# Designing a minibinder against 8-oxo-dGTP diphosphatase

How can a helical protein grip a surface that mixes exposed backbone, hydrophobic side chains and charges? Burying nonpolar surface pays, but polar groups stripped of water need new partners. A 92-residue minibinder faces this problem on 8-oxo-dGTP diphosphatase from the Patescibacteria group. All structures and outcomes here are computed predictions of the interface, not measurements.

Target sequence: MRTIERDIVGAVIVSVDGKILNGKQAVGKEIYPGCWIIPGGGIEDGETKEQALIREVKEETGIDISECVIELVGDTRTATTHKTLRDSGEVVLCNMKLFDFRIKIPQNAAAIKISPSDDLVECIWIDIQELSNFKLAPPSVDLFKQLGYIK

Starting binder: SEADFIRQVIELTEEYLAYARENLPDDAWMIDFVESYLAALQQLEAMANGDDPEKRAEGVAGGRQEGYSLVSFLQKYASEEAAEAIMAVLEQ

Binder helices 2 and 3 make most of the starting contacts. Each trial edits the baseline, the best design so far, and is compared with it.

## Trial 1: L44V and Q65R

Problem: What follows from L44V in helix 2 and Q65R in helix 3?

Solution: The pair underperforms badly in silico. Leu44 rests against target Val27 and Gly28, which the shorter valine only grazes. Arg65 trades glutamine's hydrogen bonds to the backbone of target His82 and Thr84 for one to Gly28. Binder Phe73 also loses target Tyr32. Either edit could be responsible.

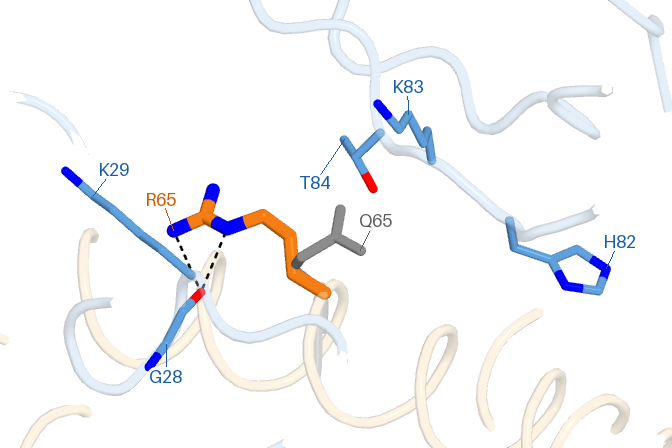
Q65R near target Gly28, His82 and Thr84, with the old side chain gray, the new one orange and target residues blue. Only one of the repeated predictions is pictured each time, with dashes for its possible hydrogen bonds; the discussion ignores those that don't recur across predictions.

## Trial 2: Q65I and F73W

Problem: How do Q65I and F73W, both in helix 3, fare?

Solution: They underperform severely, and the complex cannot be placed reliably. Isoleucine cannot make Gln65's side-chain hydrogen bonds, and tryptophan may be too bulky where Phe73 meets target Tyr32.

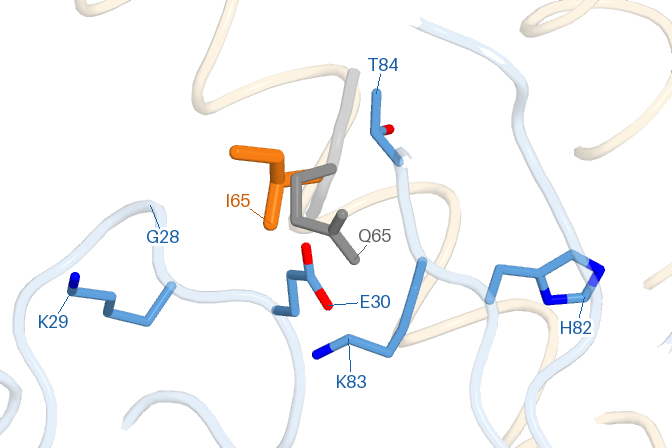
Q65I near target Gly28, His82 and Thr84.

## Trial 3: Y68H

Problem: What does Y68H do in helix 3?

Solution: It underperforms by a wide margin, leaving the docking uncertain. Tyr68 lies against target His82 and Val91, a patch that a smaller, more polar ring probably covers poorly.

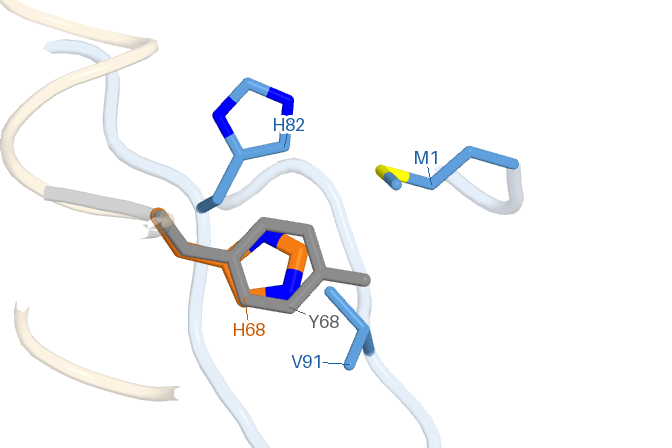
Y68H overlaid on the baseline's pose, near target His82 and Val91.

## Trial 4: F33D and L44F

Problem: How does helix 2 respond to F33D and L44F?

Solution: The variant greatly underperforms, with no dependable predicted arrangement. Aspartate puts a charge where Phe33 nestles among target Cys35, Lys135 and Pro138, while Phe44 may crowd target Val27 and Gly28. Their effects cannot be separated.

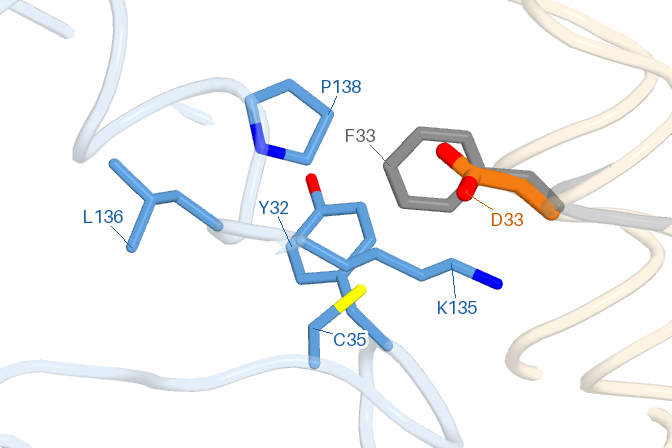
F33D overlaid on the baseline's pose, near target Cys35, Lys135 and Pro138.

## Trial 5: S69R

Problem: What is the effect of S69R in helix 3?

Solution: It underperforms in silico. Arginine keeps serine's hydrogen bond to the target Glu30 backbone and its contact with Ile31, and also reaches target Gly28 and Lys29. However, binder Glu66 loses Gly28, and binder Ser72 loses its bond to target Thr81. The long side chain seems to gain contacts at its neighbors' expense.

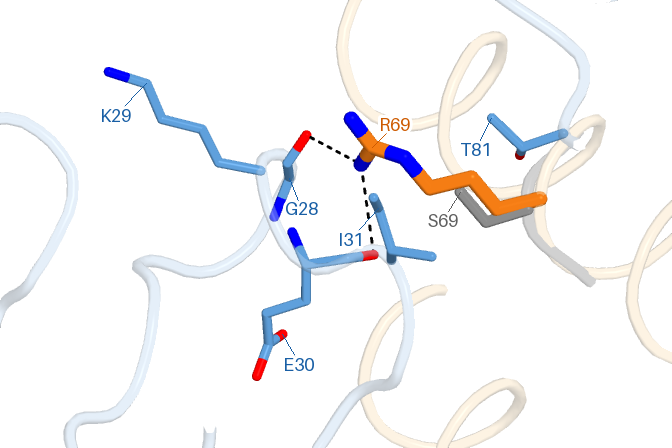
S69R near target Gly28, Lys29, Glu30 and Ile31.

## Trial 6: D32N and E66F

Problem: What comes of D32N in helix 2 with E66F in helix 3?

Solution: Together they underperform sharply, and no trustworthy complex emerges. Neutral asparagine cannot keep Asp32's salt bridge to target Lys135. Phenylalanine cannot reproduce Glu66's hydrogen bonds to the backbone of target Gly28 and Glu30, and it adds bulk. Either could matter.

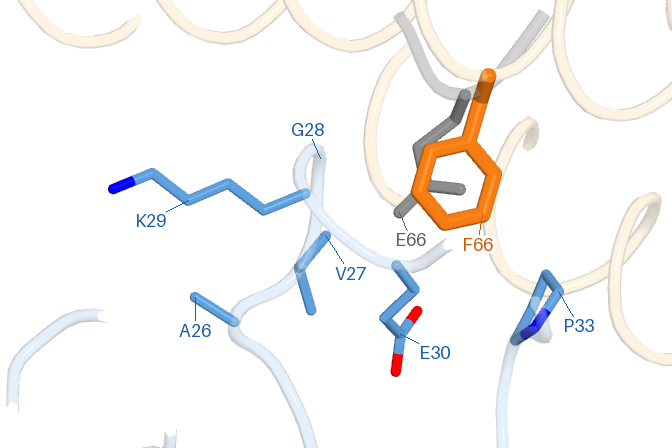
E66F near target Gly28, Glu30 and Pro33.

## Trial 7: S69N and M87L

Problem: How do S69N in helix 3 and M87L in helix 4 perform?

Solution: They outperform the baseline in silico, and both are carried forward. Like serine, Asn69 bonds to the target Glu30 backbone and touches Ile31. Leu87 only brushes target His82, where methionine sat closely. Binder Glu66 gains target Pro33, while binder Tyr37 stops leaning on Ile31 and Ser72 loses its bond to target Thr81. These shifts do not clearly explain the gain.

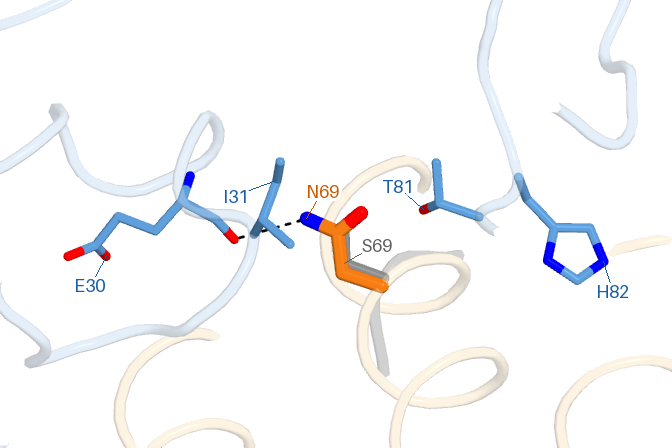
S69N near target Glu30, Ile31 and Thr81.

## Trial 8: L44V and Y77A

Problem: What happens with L44V in helix 2 and Y77A in helix 3?

Solution: This combination underperforms heavily. Val44 keeps target Val27 but loses Gly28, and Ala77 gives up tyrosine's contact with target Pro138. Binder Phe73 also leaves target Tyr32. Lost nonpolar coverage is a plausible cause, though neither edit is tested alone.

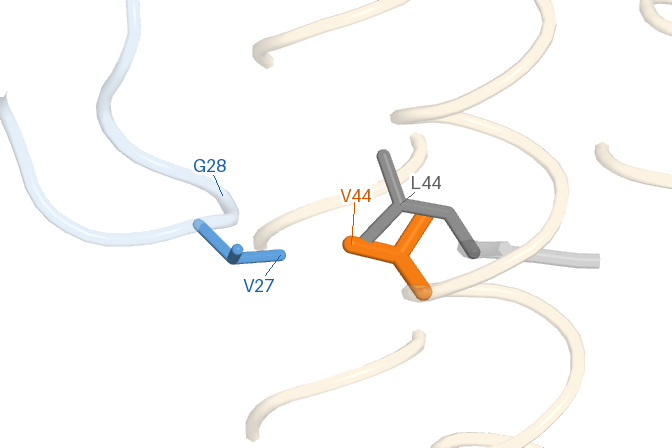
L44V near target Val27 and Gly28.

## Trial 9: Y68E

Problem: Where does Y68E leave the design?

Solution: It underperforms drastically, with no credible docking. Glutamate replaces the ring against target His82 and Val91 with a flexible, charged group. As with histidine, the likely trouble is lost hydrophobic surface.

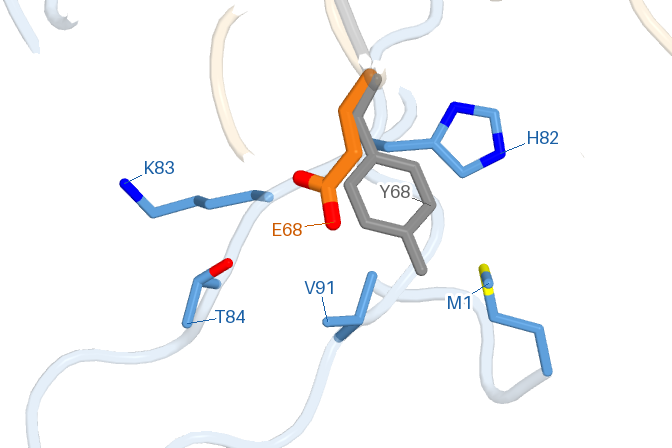
Y68E overlaid on the baseline's pose, near target His82 and Val91.

## Trial 10: F73Y

Problem: What does F73Y bring to helix 3?

Solution: It roughly ties the baseline in silico and is not kept. Tyrosine meets target Tyr32 as phenylalanine does, and binder Gln65 gains a bond to the target Thr84 backbone. The added hydroxyl appears tolerated but finds no target partner.

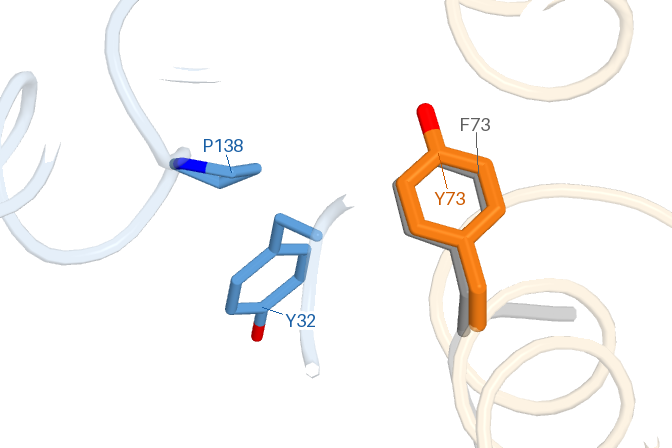
F73Y near target Tyr32 and Pro138.

## Trial 11: Y68F

Problem: How does Y68F compare with the baseline?

Solution: The two are about level, so Tyr68 stays. Phenylalanine still covers target His82 and Val91, while binder Ser72 shifts its hydrogen bonding from His82 to target Thr81. Given the histidine and glutamate results, the hydrophobic ring seems to matter and the hydroxyl seems dispensable.

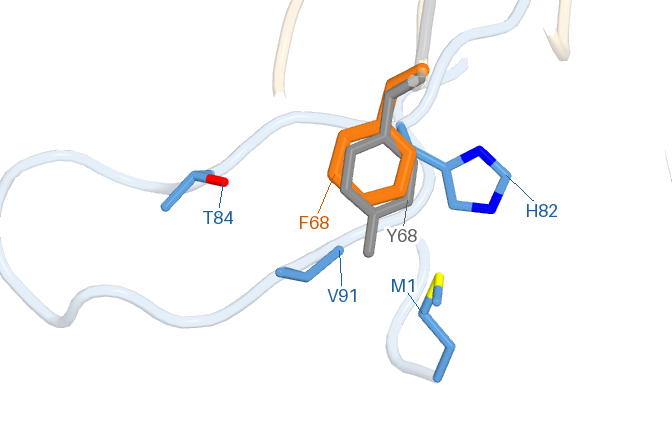
Y68F near target His82 and Val91.

## Trial 12: N69Q and F73Q

Problem: What results from N69Q and F73Q in helix 3?

Solution: The design underperforms by a long way. Gln69 still touches target Ile31 but swaps the Glu30 backbone bond for bonds to target Thr81 and His82. Gln73 only skims target Tyr32, and helix 2 loses some packing against target Lys135 and Pro33. The redirected amide or the missing ring may be responsible.

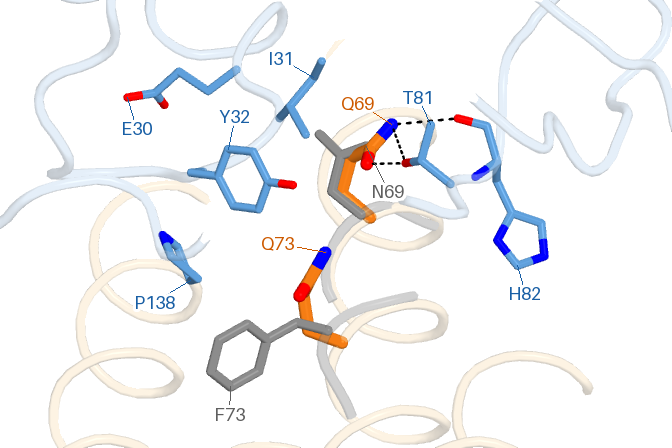
N69Q and F73Q near target Glu30, Ile31, Tyr32, Thr81 and His82.

## Trial 13: Q65N

Problem: What difference does Q65N make?

Solution: It outperforms in silico and joins the baseline. The shorter amide gives up hydrogen bonds to target His82 and Thr84 and bonds to the Gly28 backbone instead. A less flexible side chain may hold this loop at lower entropic cost. The bond alone is no guarantee, since Arg65 also makes it in trial 1.

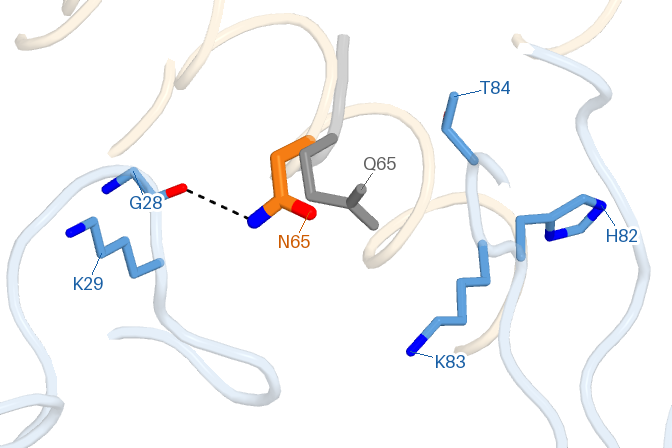
Q65N near target Gly28, His82 and Thr84.

## Trial 14: F73N and Q75L

Problem: How does the design take F73N and Q75L in helix 3?

Solution: It underperforms steeply, and its position on the target becomes unclear. Asparagine removes the ring beside target Tyr32. Gln75 has only marginal contact with target His82, so the lost ring is the likelier cause, although leucine's part is unresolved.

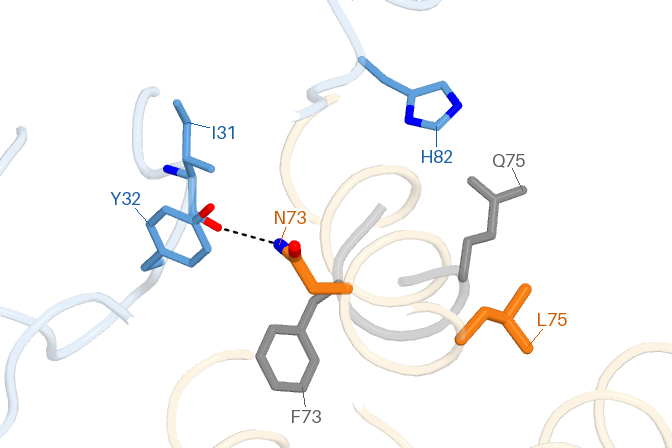
F73N and Q75L near target Ile31, Tyr32 and His82.

## Trial 15: E66I and S72D

Problem: What do E66I and S72D do in helix 3?

Solution: The pair outperforms the baseline in silico, and both edits are kept. Ile66 gives up glutamate's hydrogen bonds to the target loop but stays against Gly28 and Glu30, without a like charge beside Glu30. Asp72 keeps serine's contact with target Thr81 and its bonds to His82, and now fits against His82 as well. Relieved repulsion, a closer fit or both may explain the gain.

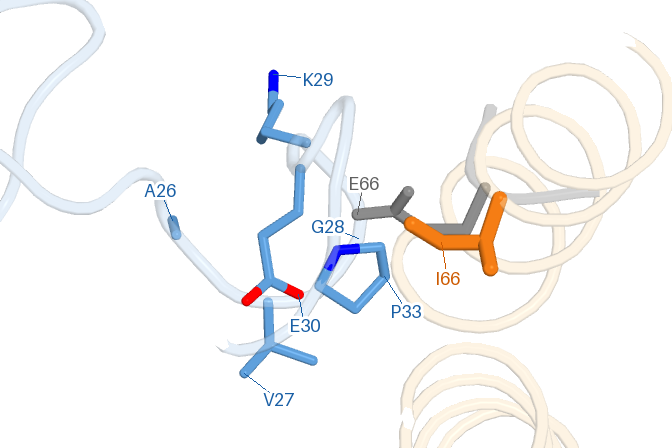
E66I near target Gly28, Lys29 and Glu30.

## Trial 16: Y37F

Problem: What is the result of Y37F in helix 2?

Solution: Performance is essentially unchanged, and Tyr37 remains. Phenylalanine keeps the contact with target Pro33 but loses the hydrogen bond to the target Ile31 backbone. That bond apparently adds little, perhaps because it only replaces one with water.

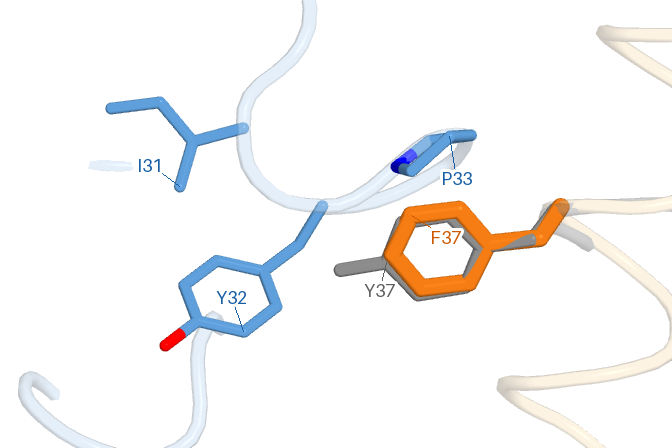
Y37F near target Ile31, Tyr32 and Pro33.

## The resulting design

The best design carries Q65N, E66I, S69N, S72D and M87L. It far outperforms the start in silico, with a confidently predicted interface.

Final binder: SEADFIRQVIELTEEYLAYARENLPDDAWMIDFVESYLAALQQLEAMANGDDPEKRAEGVAGGRNIGYNLVDFLQKYASEEAAEAILAVLEQ

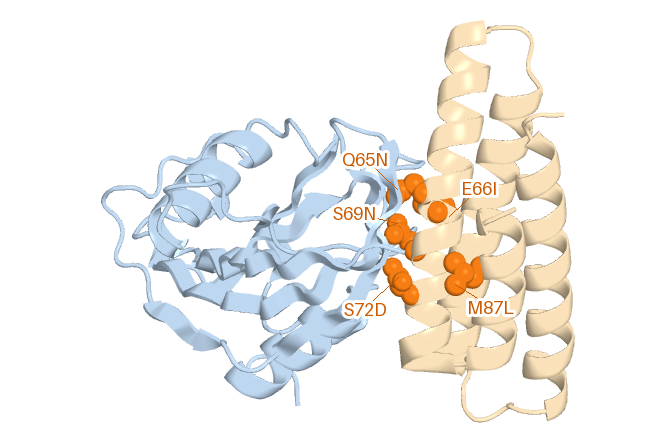
The final complex, with the target pale blue, the binder pale orange and side chains that differ from the start as orange spheres.

## What this target wants

The predictions favor a hydrophobic aromatic ring at binder position 68, against target His82 and Val91, and another at 73, against target Tyr32. Phenylalanine or tyrosine serves at both, and at 37 beside target Pro33. Binder Phe33, Leu44 and Tyr77 supply further packing, and Asp32 pairs with target Lys135. These four seem worth keeping, although each is changed only alongside another edit.

Along the target loop from Gly28 to Ile31, the predictions favor short amides at binder positions 65 and 69 that bond to the backbone. They also favor uncharged Ile66 near target Glu30 together with Asp72 at target His82. The support for Asn69, Ile66 and Asp72 comes from paired edits.

The models argue against histidine or glutamate at binder position 68 and arginine at 69 and, less directly, against losing or greatly enlarging the ring at 73.